# Designing a nanobody against a TfoX/Sxy family protein

The target is a TfoX/Sxy family protein from Pleionea.

Target sequence: MTKTSTMAPIESLRNLGPKSAQWLAAIDVYTYDDLQKLGPVTAYRLLQSAGYKVSLSLLYAMYGALEDLVWNQLPQTTKDDLIAALNDQPSPFA

Starting nanobody, numbered sequentially along the chain: DVQLQESGGGLVQAGGSLRLSCAASGSLSSFHLVGWWRQAPGKEREFVARITSSGKTYLADSVKGRFTISIDSAENTLALQMNRLKPEDTAVYYCFAASSPTYWGQGTQVTVSS

Co-folded model of the target and the binder:
């Protein structure tokens, strides 16, 4: 059995908690599997469209939740790759 | 590419109602969420309402109880029913359909006179 169940609720994932779970529920993301299928970059953009003021910290937190890594200890190359992927999806306000 | 076109805007007296519609060239059910933002003169864009693919709705506190959002799947249109309008609701209203990426309409003007 893997450490992180695909049905694990968002608030049980590393870096995420009740506030993150509330926001992600607003875009129909309730579990690890929901977040994994969507991907952290797309989730970030959907949260923006849904009216939330999201931060890069949340982007890193969602990535780390899927990879079981502490968000503020991600390698700089990983952060750079996430930002590049974010820039490849147009901002809803561009 | 999906194209979105708003209609139904106009001038209305305070206390009145308007119904905005947003027609989409692609199926609205294929998006993660669809909804409305608005922008009043000199202000930043403000979230108004959204509905998810599962049918769950959210409305901003400023419009809760007065506005209703819905999808007509037979007509493939998104609607915003706006009741008890106030001058503060005066803005350009934009529909959006979000997946990856988010698509926006060109906007429709709503003007509420006192």
């Amino acid at each position: 059995m893997t450490k992180t169940s695909t049905m694990a609720p968002i608030e049980s994932l590393r870096n995420l908690g009740p506030k993150s779970a509330q926001w992600l529920a607003a875009i129909d993301v309730y579990t690890y599997d929901d977040l994994q299928k969507l991907g952290p970059v797309t989730a970030y953009r959907l949260l923006q469209s849904a009216g939330y003021k999201v931060s890069l910290s949340l982007l890193y937190a969602m990535y780390g939740a899927l990879e079981d890594l502490v968000w503020n200890q991600l390698p700089q190359t990983t952060k750079d790759d996430l930002i590049a992927a974010l820039n490849d999806q147009p901002s809803p306000f561009a | 590419d999906v194209q979105l076109q708003e209609s139904g805007g106009g001038l209305v007296q305070a206390g009145g109602s308007l119904r905005l519609s947003c027609a989409a060239s692609g199926s609205l059910s294929s998006f993660h969420l669809v909804g409305w933002w608005r922008q009043a003169p000199g202000k930043e864009r403000e979230f108004v309402a959204r509905i998810t693919s599962s049918g769950k709705t959210y409305l901003a506190d400023s419009v809760k109880g007065r506005f209703t959002i819905s999808i007509d799947s037979a007509e493939n249109t998104l609607a915003l029913q706006m009741n008890r309008l106030k001058p503060e609701d005066t803005a350009v209203y934009y529909c959006f359909a979000a997946s990856s990426p988010t698509y926006w309409g060109q906007g429709t003007q709503v003007t509420v006179s006192s």

All structures here, and the effects judged from their interfaces, are computed rather than measured.

Mutant 1. R50W, in CDR2, is a predicted loss against the starting design. The binder's Arg50 hydrogen-bonds to the backbone of target Ala26 and rests against target Ala50. Tryptophan leans on target Ile27 instead, and the whole nanobody shifts. Binder His32 gains backbone partners but leaves target Leu46, while binder Trp37 loses its hydrogen bond to target Ser49. The rigid ring may be too bulky for the original fit.

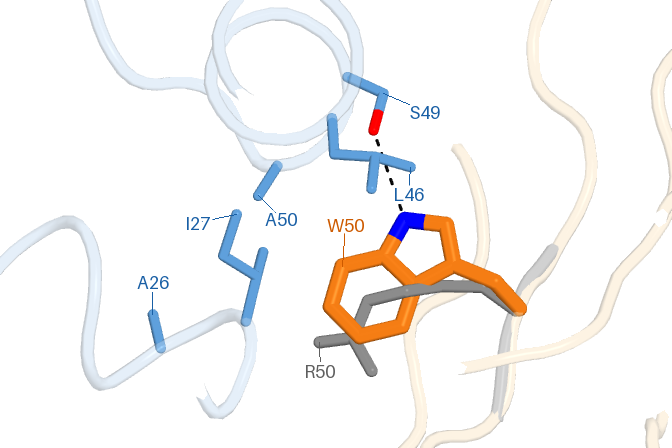
R50W near target Ala26, Ile27 and Ala50, with the old binder overlaid on the new pose, the old side chain gray, the new one orange and target residues blue. The close-ups each come from a single predicted structure, whose polar contacts are dashed; the text follows the consensus of the predictions, so the two can differ.

Mutant 2. F96Q, in CDR3, is predicted to be neutral, so the starting design remains the incumbent. Phenylalanine lies against target Ser49, whereas glutamine hydrogen-bonds to that residue's backbone. Binder Trp37 loses its own hold on Ser49, so the gains and losses may simply cancel.

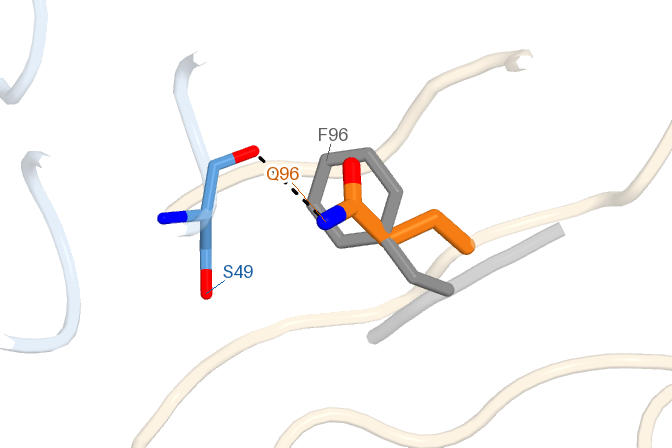
F96Q beside target Ser49.

Mutant 3. With S53K, in CDR2, the nanobody is expected to be a stronger binder. Serine only grazes target Asp28, but the lysine hydrogen-bonds to it through its main chain. A positive charge near this acidic residue may also help, although no salt bridge appears. This mutant becomes the incumbent.

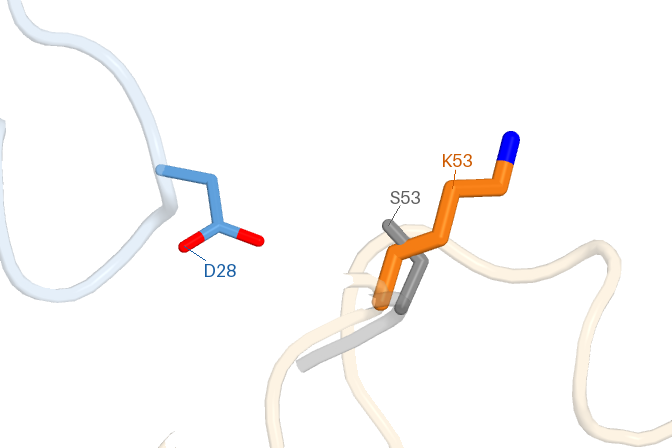
S53K beside target Asp28.

Mutant 4. S100F, in CDR3, is predicted to destabilize the complex. The serine's hydrogen bond to target Gln89 gives way to a ring pressed against target Gln89 and Pro90. A large, nonpolar side chain seems a poor match for this partly polar loop.

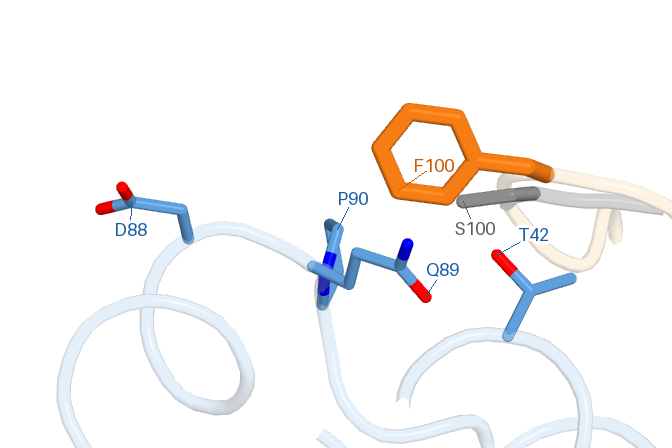
S100F with target Thr42, Asp88, Gln89 and Pro90.

Mutant 5. Next door, S99V is a predicted loss. Serine and valine both make only glancing contact with target Thr42 and Leu46, so the contacts do not explain the result.

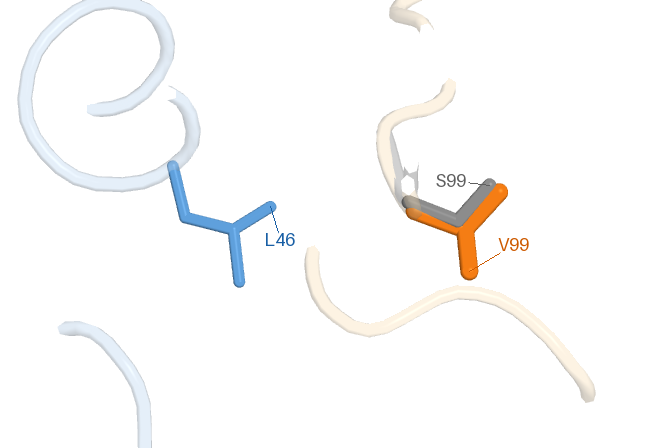
S99V near target Leu46.

Mutant 6. S100T brings no appreciable predicted change, and the incumbent stays. Threonine nestles against target Thr42 and Gln89 but gives up serine's hydrogen bond to Gln89. Binder Lys53 and Lys56 also lose hydrogen bonds, to target Asp28 and Tyr30 respectively. The added packing from a side chain that is still small and polar may offset these losses.

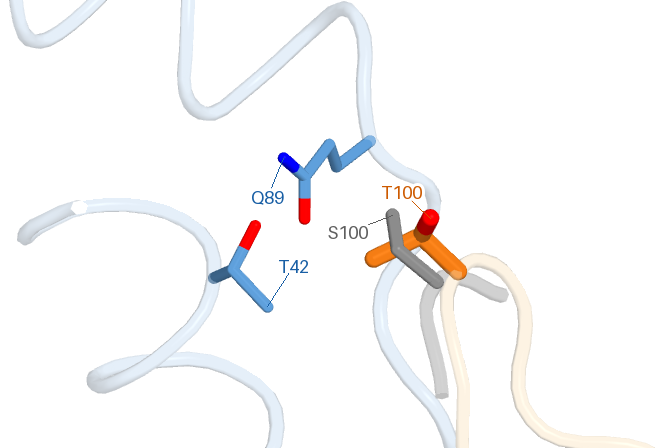
S100T with target Thr42 and Gln89.

Mutant 7. S54H, in CDR2, is predicted to be deleterious. Serine holds target Asp28 with both its backbone and its hydroxyl. Histidine still touches and hydrogen-bonds to Asp28, but the backbone bonds from binder positions 53 and 54 disappear. The larger ring probably keeps the loop from closing around the carboxylate.

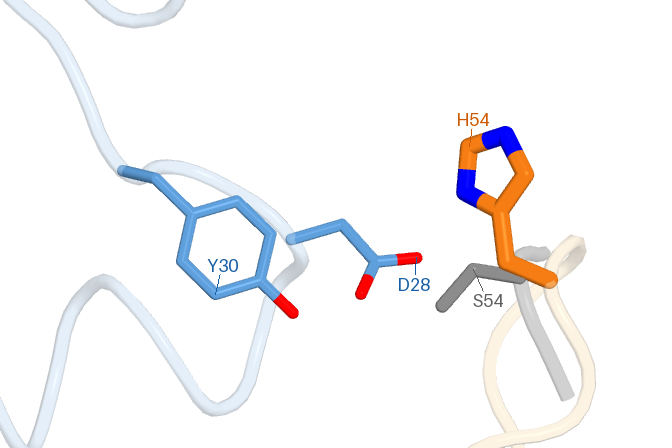
S54H with target Asp28 and Tyr30.

Mutant 8. L33S, in CDR1, is a large predicted loss. Leucine sits among target Ile27, Leu46, Ser49 and Ala50, a mostly nonpolar patch formed by helices. With serine, the nanobody cannot be placed reliably, so there are no new contacts to interpret. A small polar side chain presumably leaves this patch unfilled.

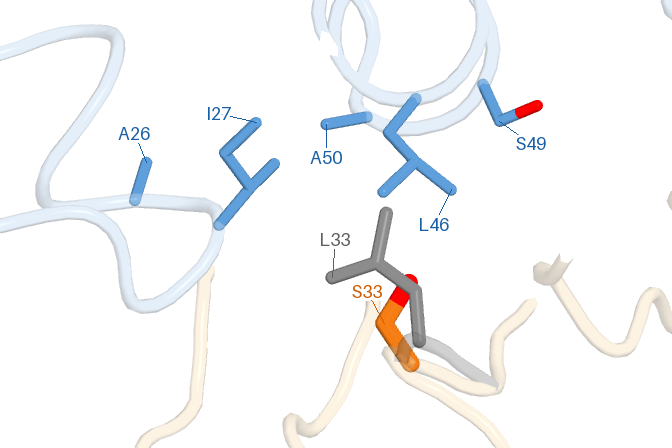
L33S overlaid on the earlier design's pose, among target Ile27, Leu46, Ser49 and Ala50.

Mutant 9. The T52R mutant, altered in CDR2, is expected to be a weaker binder. Threonine hydrogen-bonds to target Asp28. Arginine forms a salt bridge there instead and reaches on to target Ala26 and the backbone of Ala25. Elsewhere, binder Lys56 loses its bond to target Tyr30, and binder Trp104 parts from target Phe93. The new charge pair apparently does not repay the cost of fitting in a long side chain.

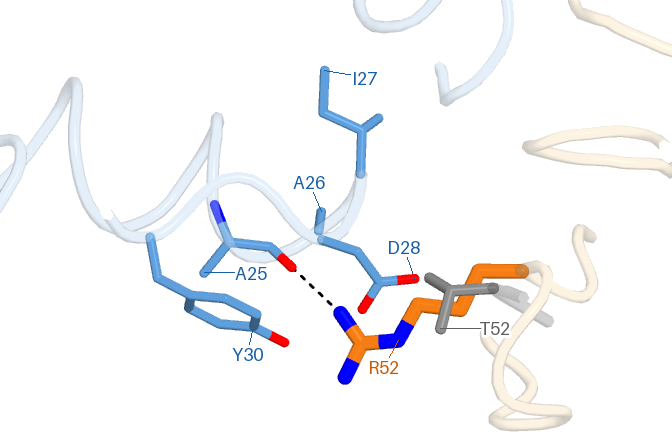
T52R with target Ala25, Ala26 and Asp28.

Mutant 10. T102S, in CDR3, is predicted to destabilize the complex severely. Threonine both hydrogen-bonds to target Ser49 and sits against target Pro92, while serine merely brushes Ser49. Binder Arg45 gains contact with target Phe93, but binder Lys53 loses its bond to target Asp28. Threonine's methyl group probably supplies packing while keeping the hydroxyl aimed at its partner.

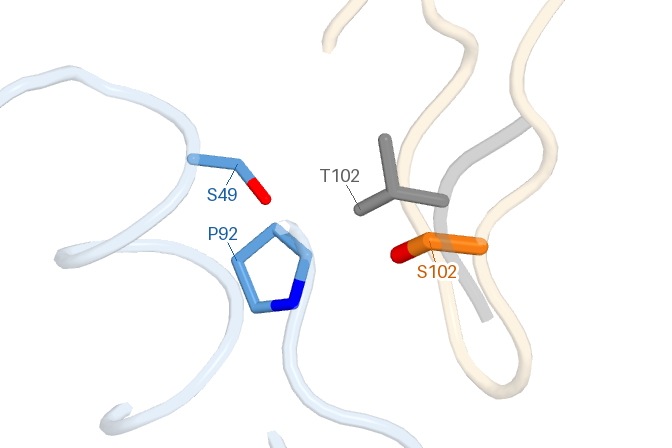
T102S with target Ser49 and Pro92.

Mutant 11. P101Y, in CDR3, is a predicted gain. Both proline and tyrosine lie against target Pro90, and the neighboring binder Ser100 loses its hydrogen bond to target Gln89. Aromatic rings often pair well with proline, which may be the advantage, though the contacts alone do not settle it. The incumbent now carries S53K/P101Y.

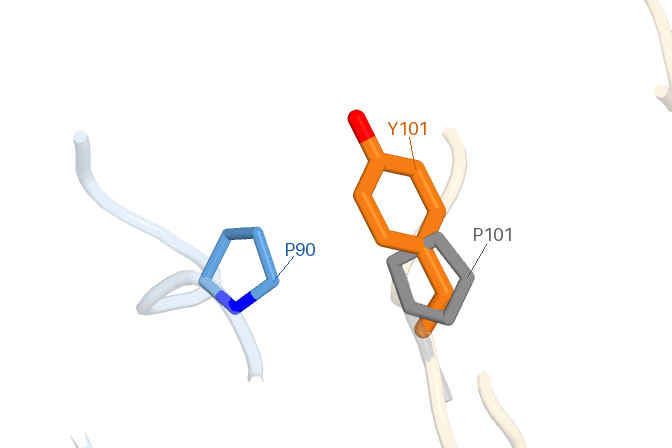
P101Y beside target Pro90.

Mutant 12. S100L is predicted to be deleterious. In the new incumbent, the serine only skims target Thr42 and Gln89. Leucine presses against Gln89 and bonds to it through its own backbone, so lost contacts are not the explanation. As with phenylalanine, bulk at this position may carry a cost.

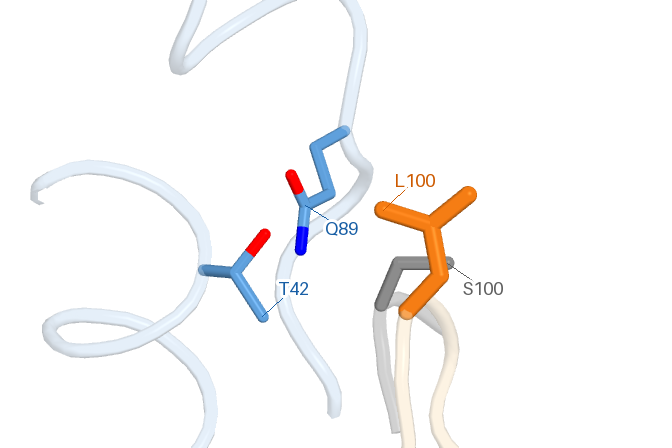
S100L with target Thr42 and Gln89.

Mutant 13. T102R is expected to give a much weaker binder. Arginine keeps a hydrogen bond to target Ser49 but lacks threonine's contact with target Pro92. Together with the serine mutant, this suggests that the site needs a compact shape that can bond and pack at once.

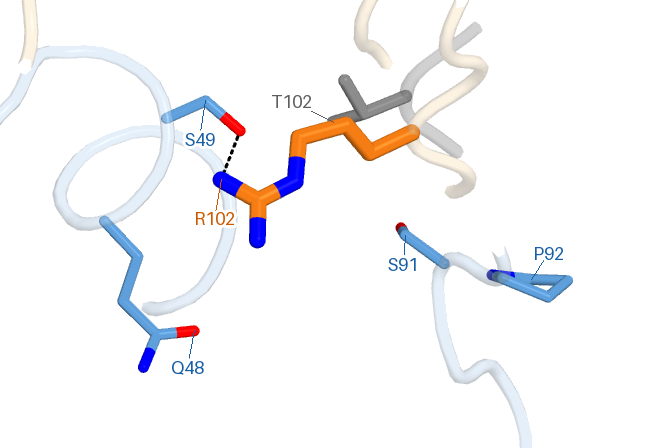
T102R with target Gln48, Ser49, Ser91 and Pro92.

Mutant 14. R50M is predicted to stabilize the complex. In the incumbent, the arginine touches target Ala50 and hydrogen-bonds to its backbone and to target Tyr52. Methionine drops those bonds and settles against target Ala26 and Ala50. Binder His32 moves from target Leu38 to Ile27, bonding to its backbone, while binder Leu33 draws away from target Ser49 and Ala50. A flexible, nonpolar chain seems to suit the alanines better than charged arginine or rigid tryptophan. The substitution joins the incumbent.

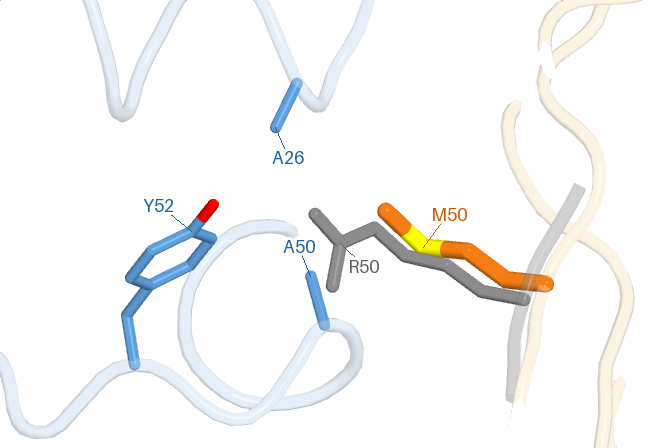
R50M with target Ala26, Ala50 and Tyr52.

Mutant 15. S100R comes out as a predicted loss. The serine's backbone now hydrogen-bonds to target Gln89. With arginine, that bond switches to the backbone of target Arg45, and binder Tyr101 picks up contact with Gln89. Since large side chains fare poorly here whether charged or nonpolar, size is the likelier problem.

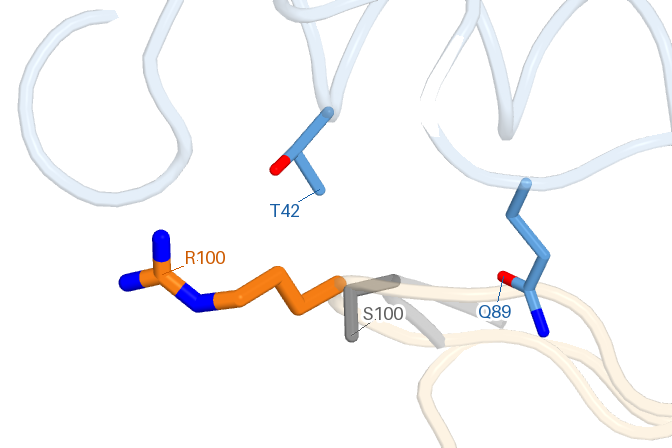
S100R with target Thr42 and Gln89.

Mutant 16. L33I is predicted to be strongly deleterious. Leucine rests on target Ile27 and Leu46. Isoleucine keeps Leu46 but trades Ile27 for target Ser49 and Ala50, and binder His32 regains target Leu38. The two side chains are equal in size, so shape probably matters: branching closer to the backbone may put Ile27 out of reach.

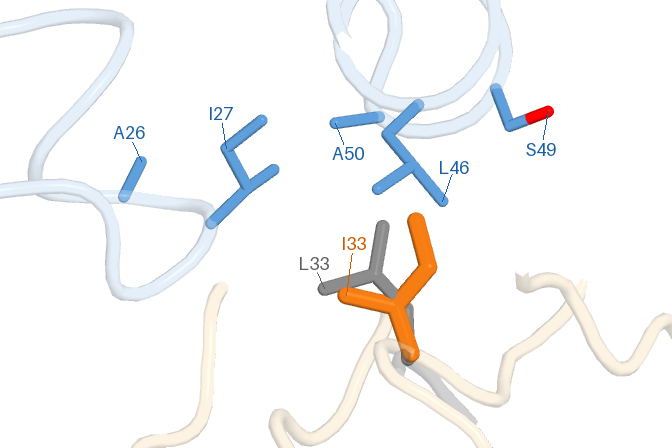
L33I among target Ile27, Leu46, Ser49 and Ala50.

The best design overall is S53K/P101Y/R50M. Its interface is modelled with confidence, and it is expected to be a much stronger binder than the starting nanobody.

Final sequence: DVQLQESGGGLVQAGGSLRLSCAASGSLSSFHLVGWWRQAPGKEREFVAMITKSGKTYLADSVKGRFTISIDSAENTLALQMNRLKPEDTAVYYCFAASSYTYWGQGTQVTVSS

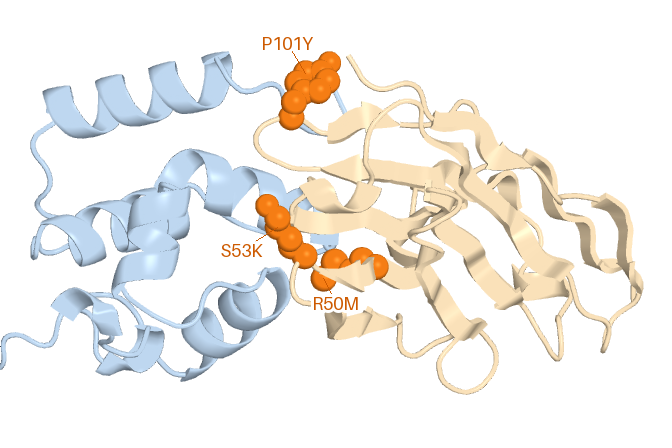
The final complex, with the target pale blue, the binder pale orange and the side chains that differ from the start as orange spheres.

The predictions favor a binder that fits this target's helices closely. Binder Leu33, on target Ile27 and Leu46, and binder Thr102, between target Ser49 and Pro92, are the most sensitive positions tested, where even conservative substitutions bring large predicted losses. At binder position 50, flexible, nonpolar methionine is preferred against target Ala26 and Ala50.

Along the target's loops, the predictions favor small hydroxyl-bearing residues at binder positions 52 and 54, with lysine between them, all hydrogen-bonding to target Asp28. They also favor tyrosine at binder position 101 against target Pro90, next to a small residue such as serine or threonine at 100. Binder position 96 accepts phenylalanine or glutamine. The binder's His32, Trp37, Phe47, Tyr58 and Trp104 complete the interface, though no mutant tests them.

The changes to avoid in the binder are added bulk at 52, 54 or 100, tryptophan at 50, valine at 99, and reshaping Leu33 or Thr102. On this surface, a new hydrogen bond or salt bridge appears to count for less than a side chain of suitable size and shape.